# Nanobody substitutions at the surface of a DUF86 protein

The surface covered by this nanobody consists of helical segments and an adjoining loop of a bacterial DUF86 domain-containing protein. All structures and binding outcomes below are computed predictions, and none comes from an assay.

Target sequence: MPRNEDAIRLRHMLEAARAARGYVGSKTREDFFKDNQCRDAVVRCIEVIGEAASRLSQECQTEFPQIPWKNIISMRNRLIHAYYDINIDTVWSTVTEDLPPLITELEKIL

Starting binder sequence: EVQLVESGGGLVQTGDSLRLSCAASGSSISIYPTAWFRQAPGKQRELVARVTNNDSTEYADFAKVRFTISRDTAKQTVYLQMSSLRPEDTAVYYCAVSVFRDWYWGQGTQVTVSS

Folding the sequences together gives this model.
Amino acid sequence: MPRNEDAIRLRHMLEAARAARGYVGSKTREDFFKDNQCRDAVVRCIEVIGEAASRLSQECQTEFPQIPWKNIISMRNRLIHAYYDINIDTVWSTVTEDLPPLITELEKIL
Amino acid sequence: EVQLVESGGGLVQTGDSLRLSCAASGSSISIYPTAWFRQAPGKQRELVARVTNNDSTEYADFAKVRFTISRDTAKQTVYLQMSSLRPEDTAVYYCAVSVFRDWYWGQGTQVTVSS
């Protein structure tokens, strides 16, 4: 079991990842590309995931090396830097291909 | 931190089969999408095949019939089985893995198909 503060941050990551998946729902890629509100909500979730990850203790990150902490944090940083020039395909691929395995790994921890 | 090592390339004749292997270290292939790309002399690198963490696959049109991507999560290895090889398949073949949209590449393995 992670430490209390780390457990809270891991919970925030899981909840944000689940929320992003829920916002996409059964949308096709084409539906997602047309839905600015959904895309903005998903981007915010990915930013929350990265922020929570960046605040985790080093001990927690070392304990769960199967989670790609650096890449998760880097994704958040890219989204912040490229606010008006966000690659929609990158957001789509993140939510459809990267978040499901992250959710699975977080569920094993919590 | 993901490191990839391709193997299995070589010189073969038209019509031969060849299996490429990609061994991953430092991370689990079972978690991340993995792909094979190729680059022929003077051409741009192009997708050959990819497989996701739930075993969904995608193939380029030229590969769909003749090539099969697969993985062995126990060995942390991804394979590209190539059949009915043709001279136009001559290229350096690269294994790649995507971790939260960061791409990691191997050094490549040369495949040369003689007529």
């Amino acid at each position: 079991m992670p430490r209390n503060e780390d457990a809270i941050r891991l919970r925030h990551m899981l909840e944000a990842a689940r929320a992003a998946r829920g916002y996409v729902g059964s949308k096709t890629r084409e539906d997602f590309f047309k839905d600015n509100q959904c895309r903005d909500a998903v981007v915010r979730c990915i930013e929350v995931i990265g922020e929570a990850a960046s605040r985790l203790s080093q001990e927690c990150q070392t304990e769960f090396p199967q989670i790609p902490w650096k890449n998760i944090i880097s994704m958040r940083n890219r989204l912040i830097h490229a606010y008006y020039d966000i690659n929609i395909d990158t957001v789509w691929s993140t939510v459809t291909e990267d978040l499901p395995p992250l959710i699975t790994e977080l569920e094993k921890i919590l | 931190e993901v490191q990839l090592v391709e193997s299995g390339g070589g010189l073969v004749q038209t019509g031969d089969s060849l299996r490429l292997s990609c061994a991953a270290s430092g991370s689990s292939i079972s978690i991340y999408p993995t792909a094979w790309f190729r680059q022929a002399p003077g051409k741009q690198r192009e997708l050959v095949a990819r497989v996701t963490n739930n075993d969904s696959t995608e193939y380029a049109d030229f590969a769909k019939v003749r090539f099969t991507i697969s993985r062995d999560t126990a060995k942390q290895t991804v394979y590209l089985q190539m059949s009915s090889l043709r001279p136009e398949d001559t290229a350096v073949y690269y294994c790649a893995v995507s971790v939260f949209r960061d791409w990691y590449w191997g050094q490549g393995t040369q495949v040369t198909v003689s007529s």

Residues are numbered sequentially along each chain, without an antibody numbering scheme. Substitutions are always in the binder, and each candidate is built on, and compared with, the best design so far.

## CDR2 and the neighboring loops

Candidate 1 combines T52R and W103T. T52 packs on target E97, while W103 has no steady target contact. Once both are made, the predicted interaction is undermined. R52 forms a salt bridge with E97, but binder R50 loses its own, so the new bridge may merely replace the old.

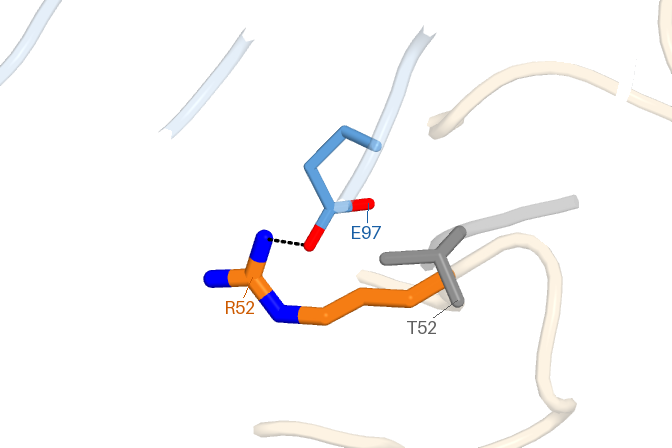
T52R beside target E97, with the old side chain gray, the new one orange and target residues blue. Here and below, any dashes link polar atoms that lie close in one sampled model; a bond that most other predictions lack is treated as absent in the text.

Candidate 2 carries Y32S and F100N. Y32 rests on target P68, and F100 lies among target P68, N71, I72, T94, D98, L99 and L102. This sequence is predicted to bind far more loosely, with no reliable pose. Small polar side chains probably cannot replace aromatic rings on this partly nonpolar surface.

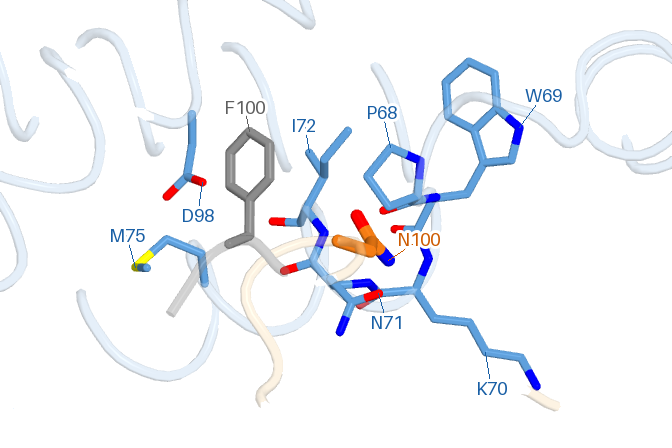
F100N, laid onto the earlier design's pose, among target residues including P68, N71, I72 and D98.

Candidate 3 introduces I31V and N53S, at positions that both pack on target P101. The computed call on binding is favorable, and both are carried forward. V31 and S53 keep that contact, and binder Y32 now shares it. S53 also packs on target E97 and hydrogen-bonds to its backbone, suggesting that smaller side chains allow a closer fit.

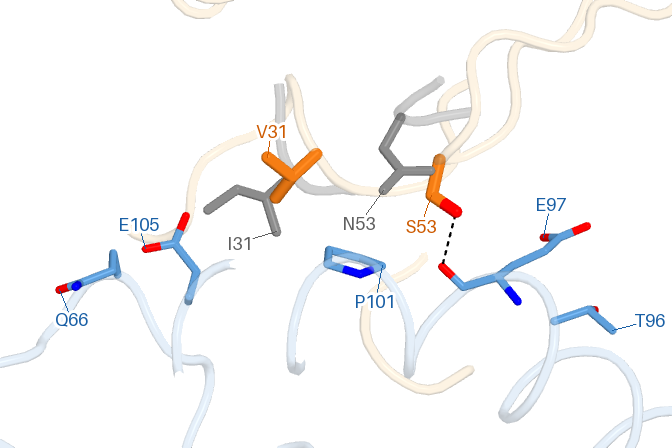
N53S and I31V near target E97 and P101.

## CDR1 and the flanks of CDR3

Candidate 4 pairs Y32D with Y104L. Y32 packs on target P68, D98 and P101, and Y104 hydrogen-bonds to target N71. With these substitutions, the modelled interaction is severely undermined and no dependable pose emerges. Aspartate would bring negative charge near D98, and leucine cannot make the hydrogen bond; either could contribute.

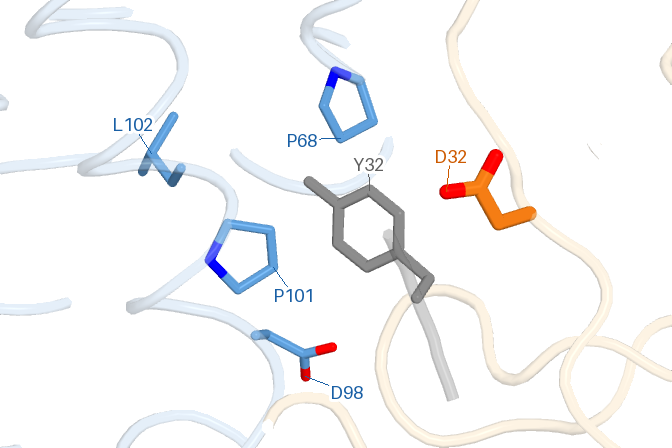
Y32D, laid onto the earlier design's pose, with target P68, D98, P101 and L102.

Candidate 5 contains Y32V and S98K. Y32 spans the same target prolines, while binder S98 only grazes target D98. The sequence is expected to bind much more loosely, and its placement is uncertain. Valine may be too short to replace the ring, and lysine may not fit despite its complementary charge.

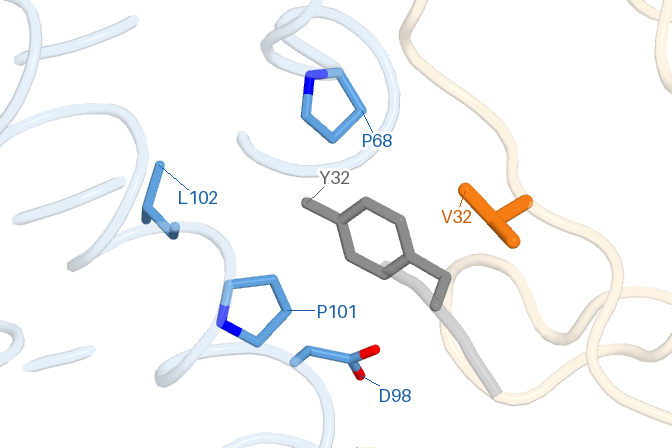
Y32V, laid onto the earlier design's pose, with target P68, D98, P101 and L102.

Candidate 6 makes P33D and Y104H. P33 packs on target E97, and Y104 bonds to target N71. The predicted effect on binding is strongly unfavorable, leaving no trustworthy pose. Repulsion between the new aspartate and target E97 and D98 is plausible, although the shorter reach of histidine could also matter.

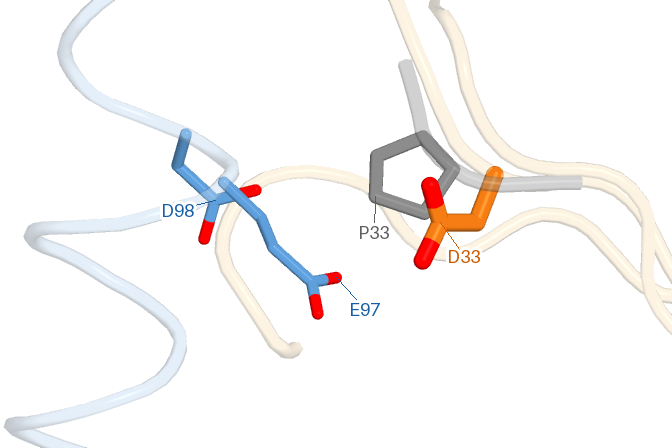
P33D beside target E97 and D98.

## CDR3 against the target helices

Candidate 7 combines V31T and R101G. V31 packs on target P101, while R101 lies along target M75, T90 and S93 and forms salt bridges with target E97 and D98. Once both are made, the predicted interaction is roughly preserved, and neither is retained. T31 keeps its contact, binder Y32 loses P101, and G101 merely brushes the target. The arginine's salt bridges therefore seem to bring little net benefit.

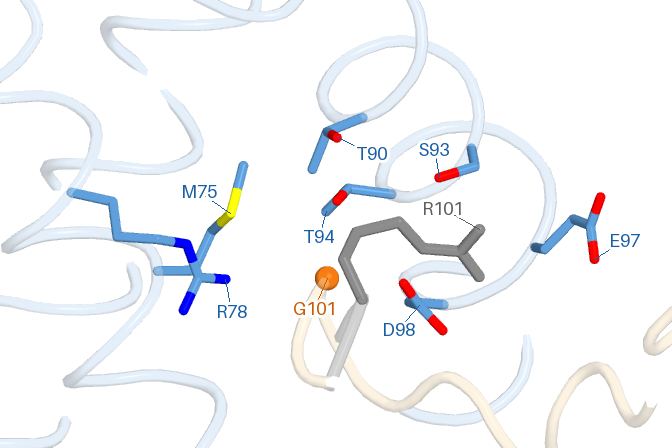
R101G with target residues including M75, T90, S93, E97 and D98.

Candidate 8 joins R101G to W103T, replacing the same salt-bridging arginine and a tryptophan without steady target contact. This sequence is predicted to bind more tightly and becomes the best design so far. G101 only skims target R78, T90, T94 and D98, and T103 makes no lasting contact. The contacts do not explain the gain, though glycine might let CDR3 bend more comfortably.

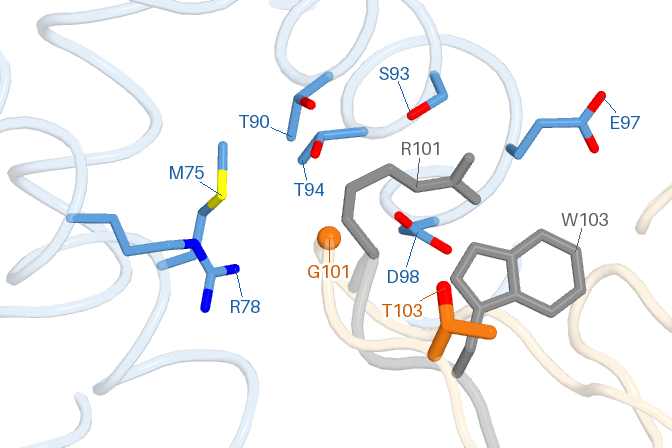
R101G and W103T, with target residues including R78, T90, E97 and D98.

## The rim of the interface and the target loop

Candidate 9 carries S27L and S98H. The serines only graze target P65 and D98, respectively. The computed verdict on binding is unfavorable. L27 brushes target P68 and H98 still scarcely meets D98, so the added bulk gains no real packing, and the cause of the decline is unclear.

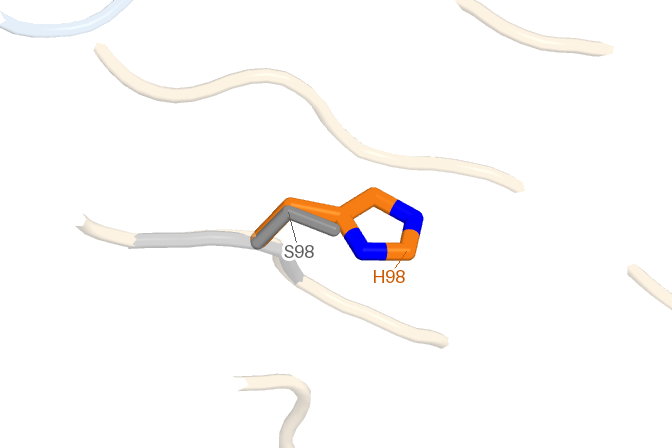
S98H, with no target residue close enough to be drawn.

Candidate 10 introduces S28A and Y32R. S28 packs on target Q66, and Y32 on target P68, D98 and P101. With both in place, the modelled interaction is weakened. R32 forms a salt bridge with D98 but leaves the prolines, A28 loses Q66, and binder T52 and S53 lose target E97. Charge pairing apparently fails to repay the lost packing.

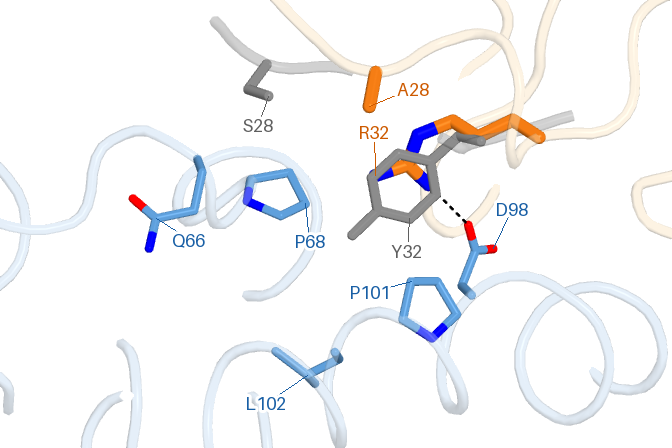
Y32R and S28A with target Q66, P68, D98, P101 and L102.

Candidate 11 pairs Y32D with D102M. Y32 covers the target prolines, while D102 hydrogen-bonds to target N71 and forms a salt bridge with target R78. The sequence is expected to bind more loosely. D32 has no steady contact, M102 only packs on N71, and binder P33 and S53 lose target E97. New contacts from binder I29 and the V99 backbone seem insufficient to compensate.

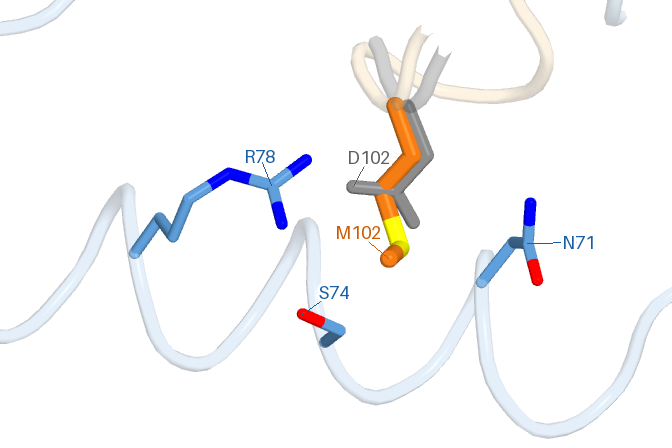
D102M beside target N71, S74 and R78.

## The center of the interface and its borders

Candidate 12 contains F100Y and G101R. F100 sits against target I72, L99, L102 and their neighbors, with backbone hydrogen bonds to target R78 and D98; G101 makes only glancing contact. The predicted call is strongly unfavorable, and no reliable pose is found. Earlier designs accommodate R101, which casts suspicion on the tyrosine hydroxyl in a snug, largely nonpolar site.

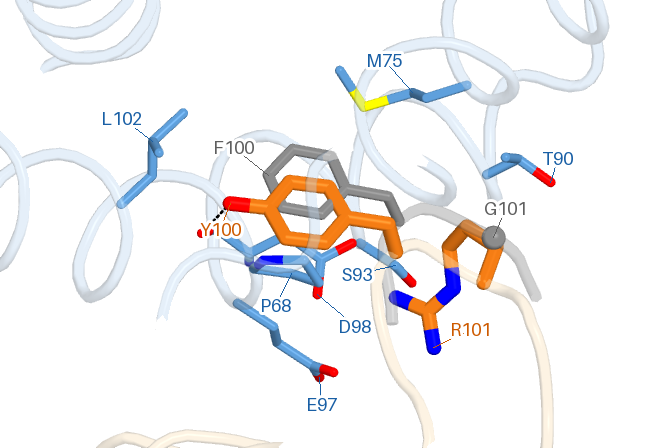
F100Y and G101R with target residues including P68, M75, D98 and L102.

Candidate 13 makes V99L and Y104F. V99 packs on target P68 and N71, and Y104 hydrogen-bonds to N71. Once these are made, the predicted interaction is undermined. The leucine keeps the valine's contacts, but F104 hardly reaches N71 and binder F100 loses target L99. Both the missing hydroxyl and crowding by leucine are possible causes.

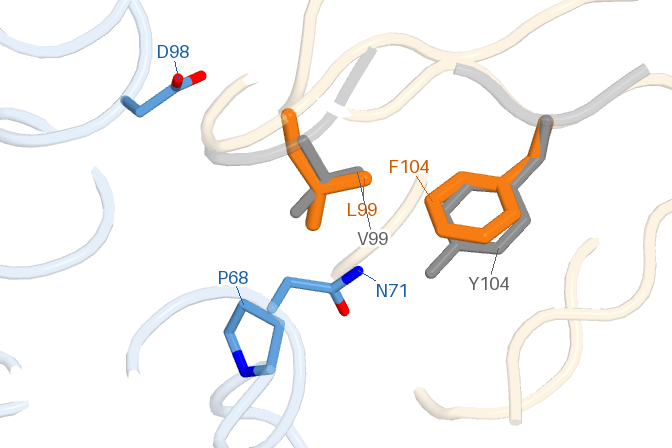
V99L and Y104F with target P68, N71 and D98.

Candidate 14 combines S30M and T52R. S30 has no steady target contact, and T52 packs on target E97. This sequence is predicted to bind more tightly, and both substitutions are kept. M30 stays without steady contact, and R52 packs on E97 with no salt bridge, so the contacts leave the gain unexplained. Given candidate 1, the value of T52R may depend on the accompanying residues.

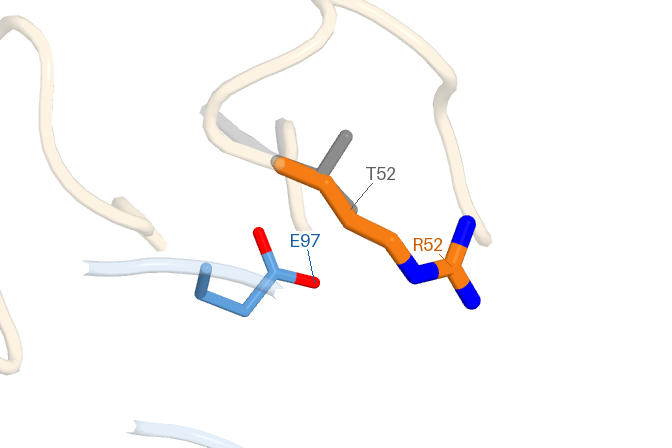
T52R beside target E97.

Candidate 15 carries Y32W and F100Y, changing the ring on the target prolines and the ring beside target I72, L99 and L102. The computed effect on binding is strongly unfavorable. W32 keeps the tyrosine's contacts. Y100 gains target M75 but loses P68, L102 and the backbone bond to R78. As in candidate 12, the hydroxyl may fit poorly, though F100Y is never tested alone.

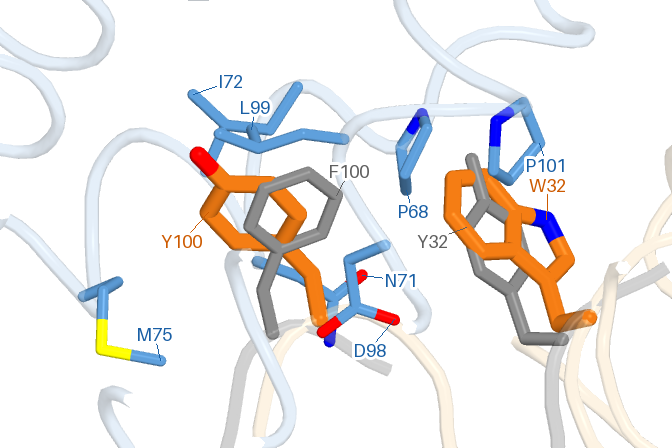
F100Y and Y32W with target residues including P68, I72, M75, L99 and P101.

Candidate 16 introduces G101R and D102E. G101 skims the target helices, while D102 engages target N71 and R78. With both made, the modelled interaction is weakened. R101 packs on target M75 and hydrogen-bonds to T90, and E102 keeps the aspartate's partners and adds S74. Binder F100, however, exchanges target L102 for M75, suggesting that the longer side chains shift its ring.

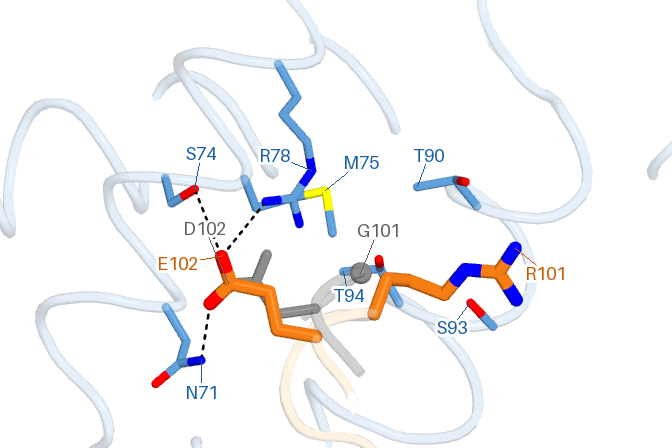
G101R and D102E with target residues including N71, S74, M75, R78 and T90.

Candidate 17 pairs S98P with Y104F. S98 grazes target D98, and Y104 hydrogen-bonds to target N71. The sequence is expected to bind far more loosely. P98 still only brushes the target, and F104 packs on N71 without bonding. Binder D102 also loses its N71 bond, while V99 trades packing there for a backbone bond. Proline may distort CDR3, compounding the loss of the hydroxyl.

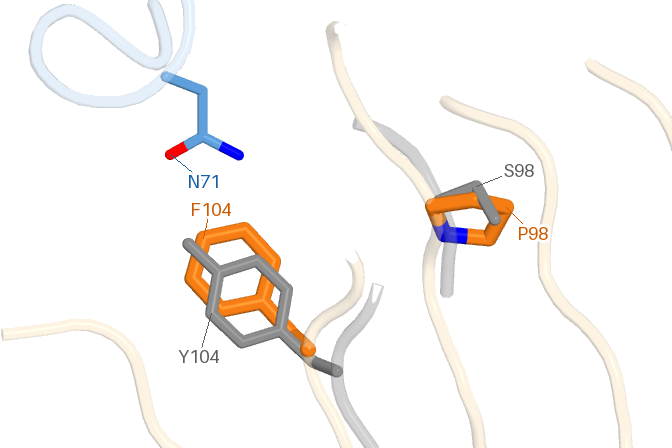
Y104F and S98P with target N71.

Candidate 18 contains R52T and V99P. R52 packs on target E97, and V99 on target P68 and N71. The predicted call on binding is unfavorable. Both new residues keep the same partners, so the contacts offer no explanation, although proline could strain the backbone next to binder F100.

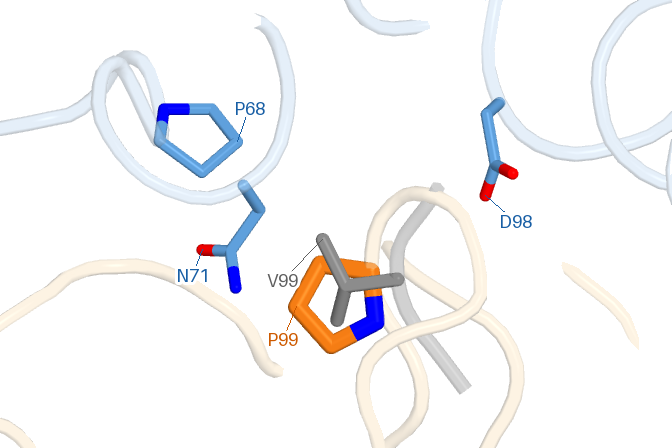
V99P with target P68, N71 and D98.

## What the target wants from a binder

The best design overall is candidate 14, which carries S30M, I31V, T52R, N53S, R101G and W103T. Its interface is modelled with confidence, and it is predicted to bind far better than the starting design.

Final binder sequence: EVQLVESGGGLVQTGDSLRLSCAASGSSIMVYPTAWFRQAPGKQRELVARVRSNDSTEYADFAKVRFTISRDTAKQTVYLQMSSLRPEDTAVYYCAVSVFGDTYWGQGTQVTVSS

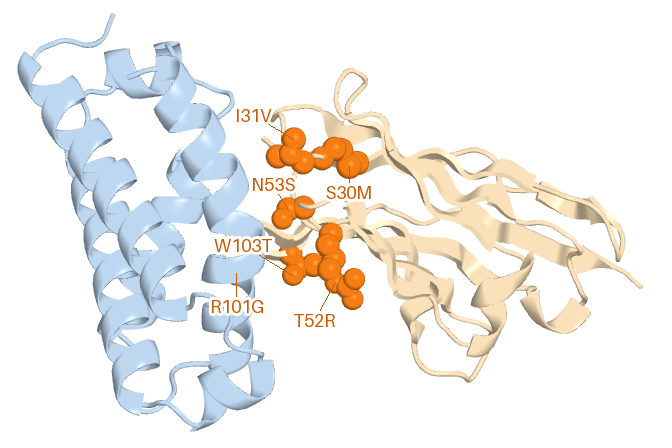
The whole final complex, with the target pale blue, the binder pale orange and side chains that differ from the start as orange spheres.

Because substitutions come in pairs, individual preferences remain inferences. The predictions favor two aromatic anchors on the binder: F100 among target P68, I72, L99 and L102, and Y32 across target P68, D98 and P101. Beside them, they favor compact V99, the short acid D102 for target N71 and R78, and the hydroxyl of Y104 for N71. Target E97 is best served by packing from binder P33 and R52 and hydrogen bonds from the small, polar S53. Serine at binder position 98 and glycine at 101 are also favored.

The predictions argue against replacing either anchor, even with another aromatic, placing acids near target E97 and D98, or introducing proline at binder positions 98 and 99. Extra salt bridges or hydrogen bonds bring no expected advantage when the anchors lose packing in return.